User: How can a helical binder fit a surface where oily side chains sit among charges of both signs? My target is a gene transfer agent family protein, and the binder is a 91-residue minibinder.

Target: MSNRFLGEVDVTVDGKAYKLRFDFNAMCEFEDHSGKDAMQAFEAVEAGKIGIRDLRLLTLACMLRHHPEATLQEAGDLISHDLSAVMKVMRAAAPAAGDGPGTDQGGAEGNAAPGTAA

Starting binder: SEFERLMREMERIIREIRRLIERLAEEYGFSEEFFQELLRDLDDLRRYLRKKIKRMQRQGWTAAAARRFMQKQVRWHLAQLERKVRFVLSQ

The predicted pose of the binder on its target:
């Protein structure tokens, strides 16, 4: 069995087994596909404010490590079938107490965050 | 430049973490599969940081801000590494 405790979650949809992983690879994939900041998306998931389009892309990004042929439709099916598992993989990846990869407030000391990058 | 210096610092940190993983694997006898998983996770971190730091530079962030960002991601990675090792050792 993969490292479920450590950020992987198993999900079965219509008899097909999927393994989800939120890691730095998933963050690369999300940013490559969406052009948006993965850390802001992660924060939006935790806050319950993520839009369904971004949630589908993020879910797809978490599928690609183990399922390189995964599609957006399959990601949508996962969300519809077991949203709690999708949310669980995000929570399992996060360190305790806000040390997750989701913060982009590093610009406060120097230049203000660029309007398009923040 | 400051960003070139930051990129070299990032590469040095990655090498230090790799050596830590190698020492832990030898000391505790990790399976080859688990050892390779930890190395893949580290390579994912390196690839992400390289892309993100270059993107931050192009977007006008300061090197100091990019360094703080990098340090946060490294701390998060180290926390995850510790949790994975503790889990495997508890098996």

Reply: It has to cover nonpolar groups without stranding charges away from water or a partner. The structures and binding effects here, however plausible, are computed rather than measured. Each round mutates the baseline, the best binder so far, and is compared with it.

User: What's the predicted binding outcome of D to V at position 44 with R to V at position 68?

Reply: A large reduction. Binder D44, on helix 2, lies against target F24 and N25 and pairs with R65, while binder R68 only grazes the target. Valine cannot form that salt bridge, a possible cause, but the variant has no reliable modelled placement.

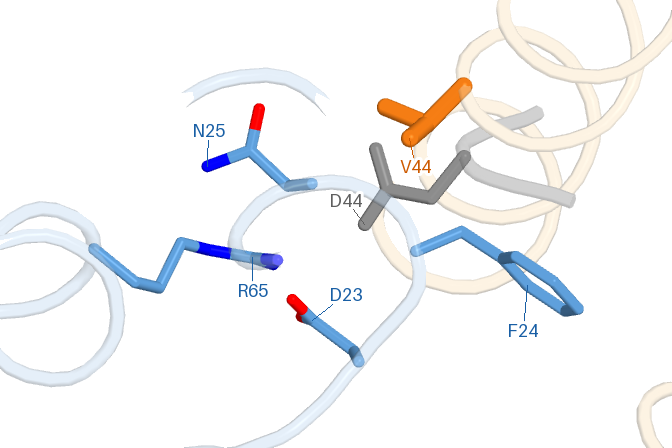
D to V at position 44 near target D23, F24, N25 and R65, with the old side chain gray, the new orange and the target blue. In every panel, a dashed line is a polar contact in that particular model; only those that persist from model to model count as bonds in the text.

User: Is D to E at position 44, with K to A at position 84, expected to increase affinity?

Reply: No; a decrease is expected. Glutamate keeps the charge but is longer, and alanine removes a helix 3 lysine resting on target L6. The modelled complex is too uncertain to implicate either.

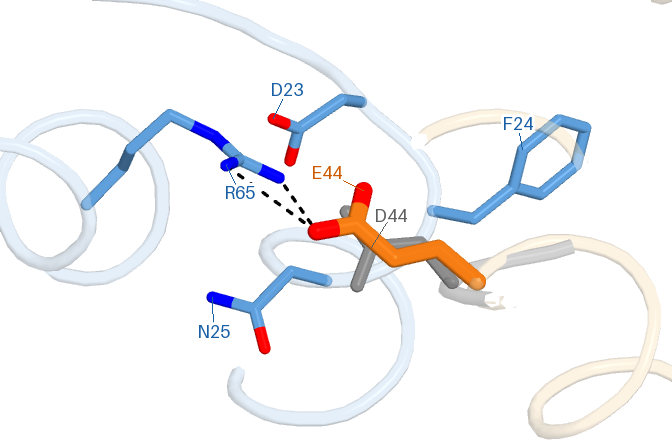
D to E at position 44, with target D23, F24, N25 and R65.

User: Does Q to A at position 73 lose or gain affinity?

Reply: It gains predicted affinity and becomes the baseline. This helix 3 position keeps target F24 and lets go of P101. The binder shifts, and its Y48 gains a hydrogen bond to target E31, suggesting that the smaller side chain allows better seating.

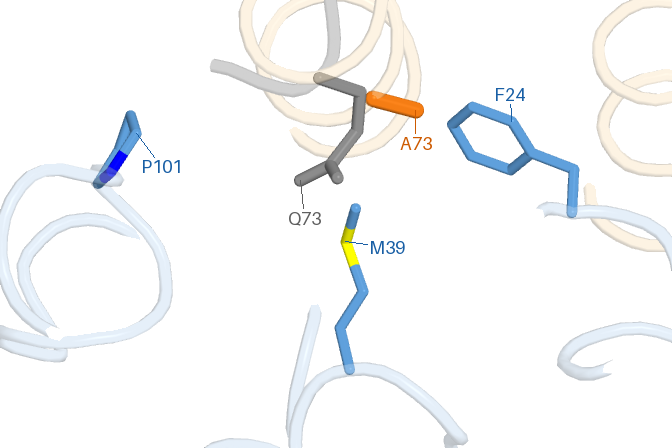
Q to A at position 73, with target F24, M39 and P101.

User: True or false: with L to Y at position 45, the design binds less well than the baseline.

Reply: True, as modelled. Both helix 2 side chains touch target F24, but with tyrosine, binder A73 loses F24 and binder W76 loses target A93. The bulkier ring may crowd this patch.

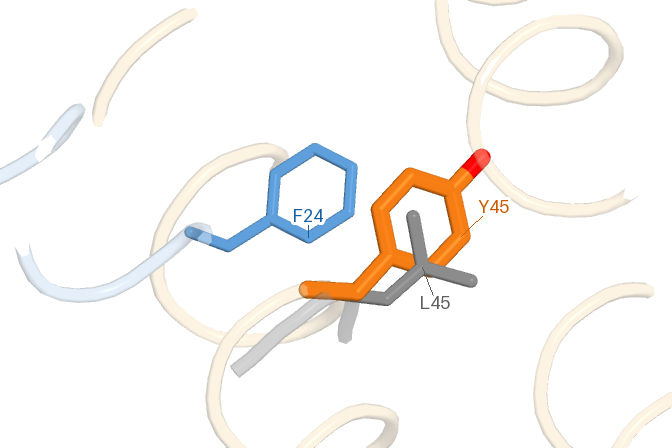
L to Y at position 45, with target F24.

User: Should I expect R to M at position 40, with R to K at position 83, to leave binding intact or change it?

Reply: Expect a change for the better; both carry forward. Methionine on helix 2 still touches target R65, without the like charge. On helix 3, lysine trades target P95 for L6 and hydrogen-bonds to the backbone of A94 as well as A92. Either mutation could be responsible.

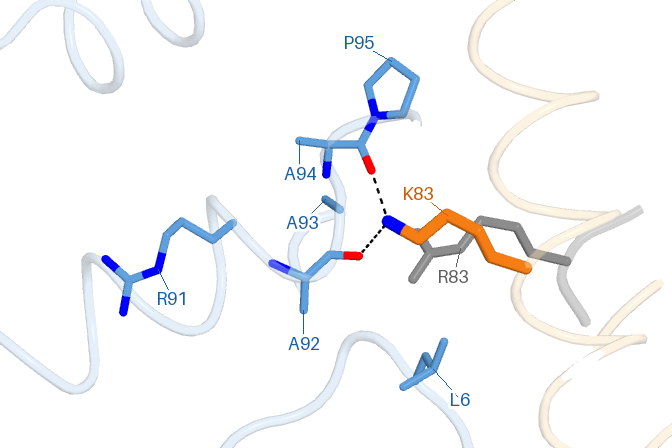
R to K at position 83, with target L6, A92, A94 and P95.

User: How do R to G at position 55 and A to S at position 73 affect the bound state?

Reply: It is destabilised in the prediction. Glycine removes helix 2 salt bridges to target E31 and D32, serine only brushes target F24 and M39, and binder Y48 loses its hydrogen bond. Both mutations may contribute.

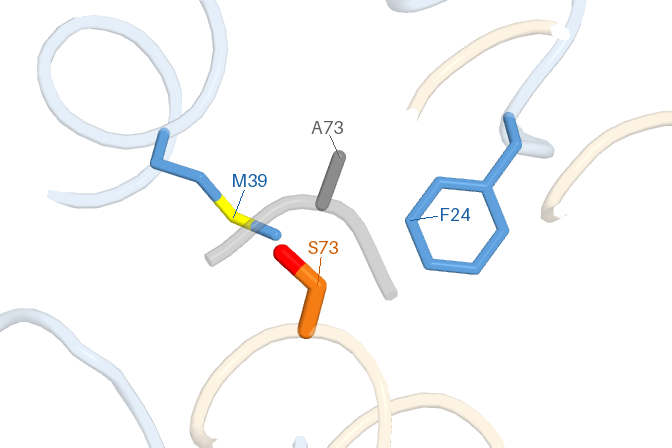
A to S at position 73, with target F24 and M39.

User: What's the binding outcome of K to R at position 72?

Reply: No meaningful shift is predicted, so the baseline stays. The helix 3 lysine hardly reaches target M39, whereas arginine rests on it and pairs with E43. The contacts don't explain why this brings no benefit.

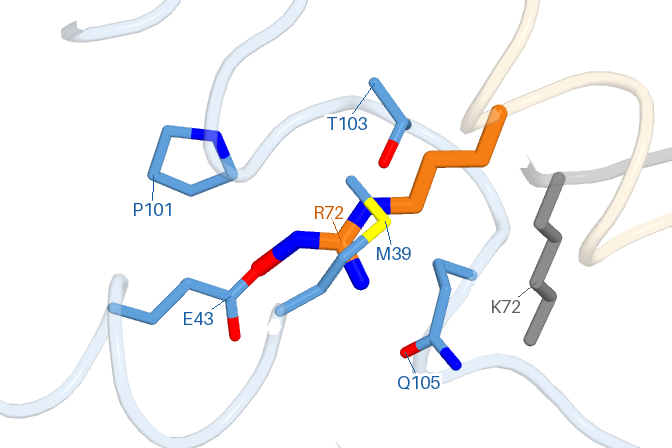
K to R at position 72, with target M39 and E43.

User: Is D to M at position 44 expected to increase affinity?

Reply: No; a decrease is expected. Methionine touches target D23 and N25 but gives up F24 and the R65 salt bridge. Those interactions apparently outweigh any repulsion between aspartate and target D23.

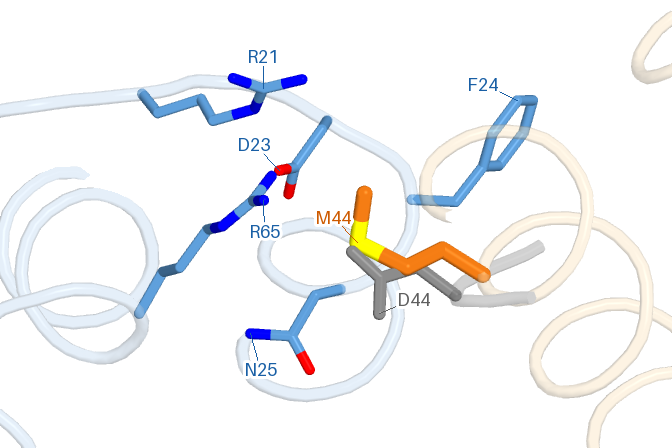
D to M at position 44, with target D23, F24, N25 and R65.

User: Does R to Q at position 55 lose or gain affinity?

Reply: It loses predicted affinity. Arginine pairs with target E31 and D32, while the shorter, neutral glutamine scarcely meets E31. This acidic patch seems to favor a long, positive side chain, consistent with the glycine round.

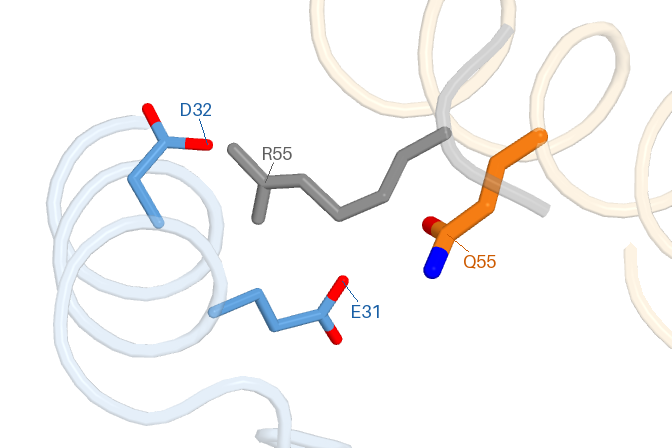
R to Q at position 55, with target E31 and D32.

User: True or false: with Q to V at position 80, the design binds less well than the baseline.

Reply: False; it is predicted to bind better and becomes the baseline. This helix 3 position moves its contact from target A93 to P95. Compact, nonpolar valine plausibly suits the proline ring better than a polar amide does.

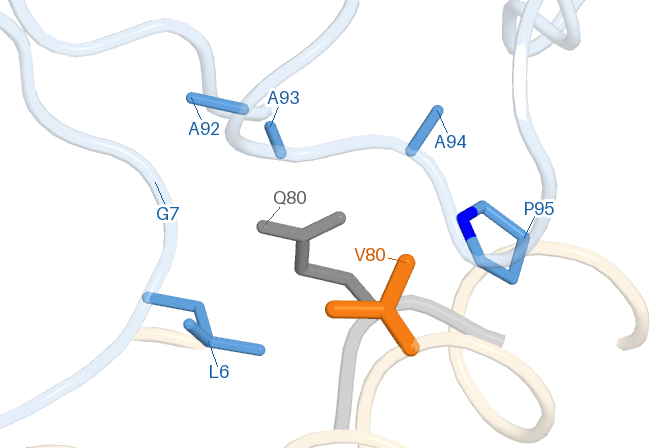
Q to V at position 80, with target A93, A94 and P95.

User: Should I expect W to Y at position 76, with K to F at position 83, to leave binding intact or change it?

Reply: Expect a change for the worse. The helix 3 tryptophan spans target residues including F22, F24, A94 and P95, whereas tyrosine keeps only F24. Phenylalanine touches target L6 and P95 but cannot make lysine's hydrogen bond to the A94 backbone. Either loss could matter.

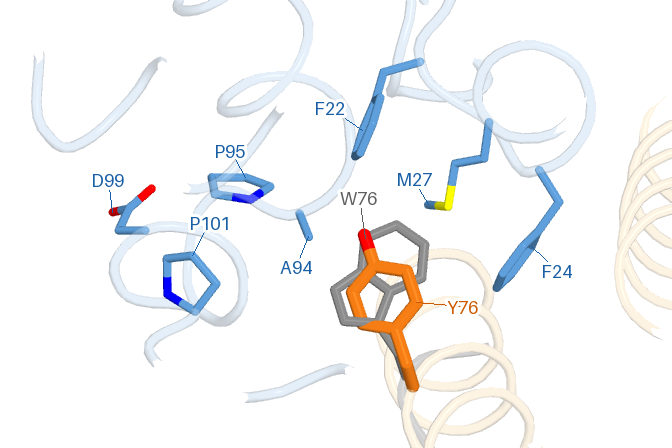
W to Y at position 76, with target F22, F24, A94 and P95.

User: How would you characterise the impact of Y to W at position 48 on the bound state?

Reply: The modelled complex is greatly destabilised. Tryptophan on helix 2 keeps target F24, M27, C28 and the E31 hydrogen bond, and adds M39. However, binder R55 loses its salt bridges and binder A73 leaves target F24, so the larger ring may displace its neighbours.

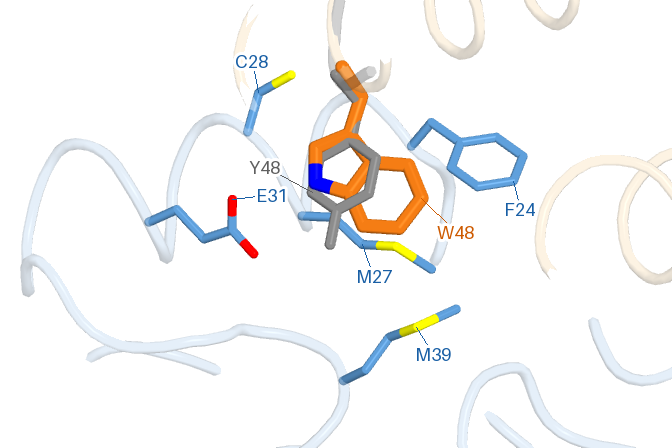
Y to W at position 48, with target F24, M27, C28, E31 and M39.

User: What's the binding outcome of W to M at position 61 with F to M at position 69?

Reply: A predicted improvement, and both join the baseline. Binder W61, in a loop, touches target A113 and P114, and binder F69, on helix 3, touches target M39. Neither methionine holds a lasting contact, so the contacts leave the gain unexplained.

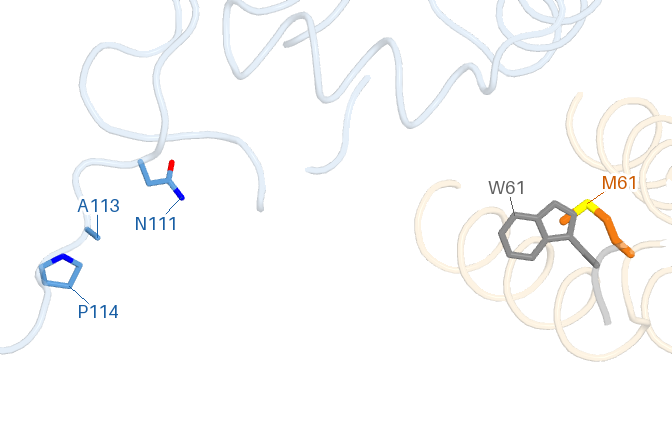
W to M at position 61, with target N111, A113 and P114.

User: Is Y to M at position 48, with K to L at position 84, expected to increase affinity?

Reply: No; a decrease is expected. Methionine keeps target F24, M27 and C28 but loses E31, while leucine keeps target L6 and adds N3. Binder A73 and W76 also come off target F24. The missing tyrosine is a plausible cause, though not isolated.

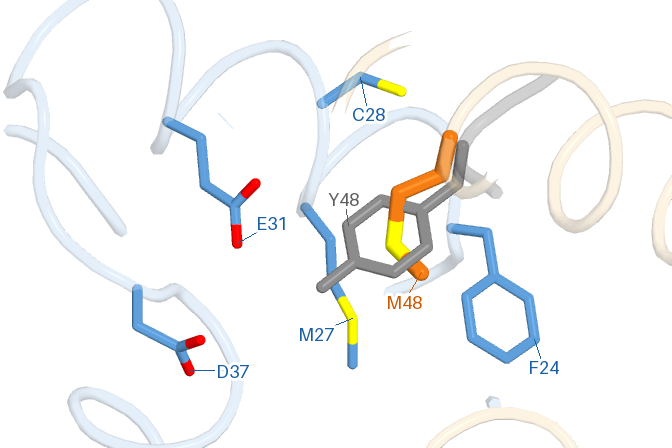
Y to M at position 48, with target F24, M27, C28 and E31.

User: Does F to Y at position 34, with Y to A at position 48, lose or gain affinity?

Reply: It loses a great deal of predicted affinity. Position 34, on helix 2, keeps target F5 and adds M1, but alanine reaches only target F24. Uncovering target M27, C28 and E31 probably accounts for more, although the mutations come together.

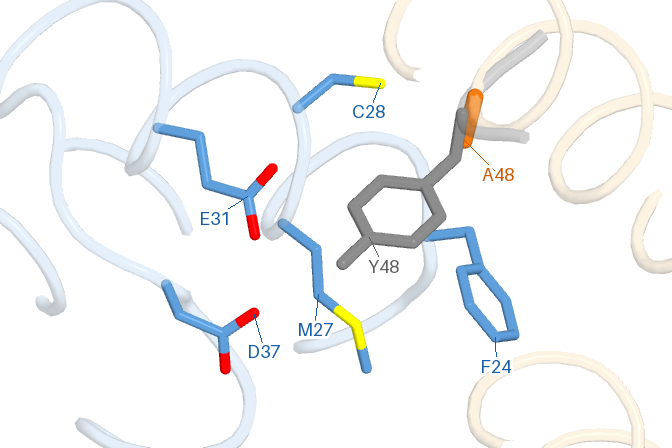
Y to A at position 48, with target F24, M27, C28 and E31.

User: True or false: with E to D at position 33 and W to K at position 76, the design binds less well than the baseline.

Reply: True, by prediction. The shorter acid on helix 2 loses the salt bridge to target R4 and the contact with F5. Lysine merely skims target F24, where tryptophan covers a broad nonpolar patch. Both losses may count.

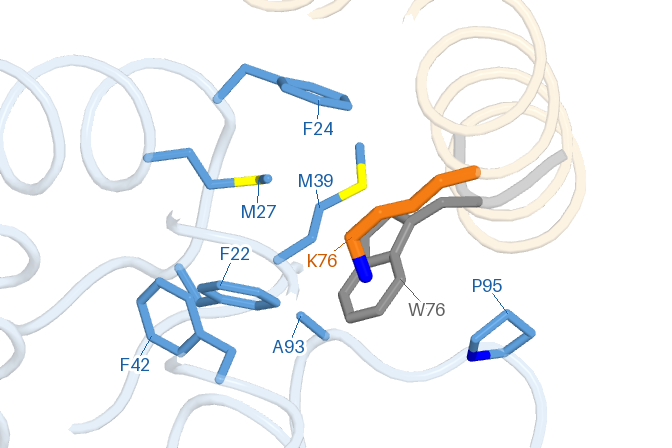
W to K at position 76, with target F22, F24, M27, M39, F42 and P95.

User: Which design is best overall?

Reply: The baseline carrying M40, M61, M69, A73, V80 and K83. It is predicted to bind far better than the start, with a confidently modelled interface.

Final binder: SEFERLMREMERIIREIRRLIERLAEEYGFSEEFFQELLMDLDDLRRYLRKKIKRMQRQGMTAAAARRMMQKAVRWHLAVLEKKVRFVLSQ

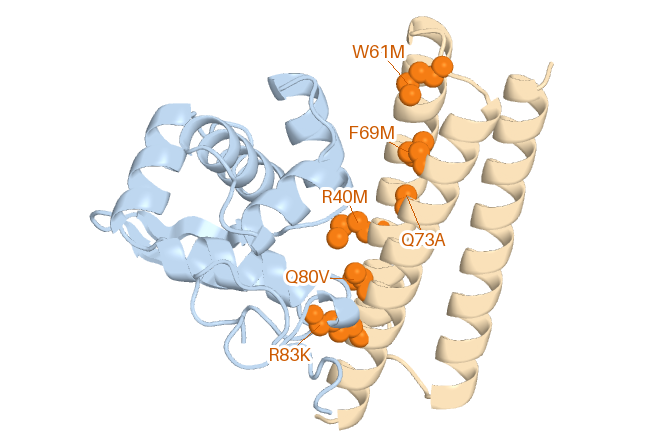
The whole final complex, target pale blue and binder pale orange, with side chains that differ from the start as orange spheres.

User: What does this target want from a binder?

Reply: The predictions favor a closely fitted nonpolar centre around target F24. Binder Y48 offers a ring to that patch and a hydroxyl to target E31, while binder W76 spreads from target F24 to P95. Beside them, modest nonpolar side chains suit the binder: L45, A73 and V80.

Around this centre, they favor complementary charges, with binder D44 facing target R65 and binder R55 facing target E31. Binder M40 and K83, which offer neutral packing and bonds to the target backbone, are supported only as a pair, as are M61 and M69.

They argue against extra bulk at binder positions 45 and 48 and against removing the charge at 44 or 55. Smaller side chains at 48 or 76 also fare worse, though always alongside another mutation.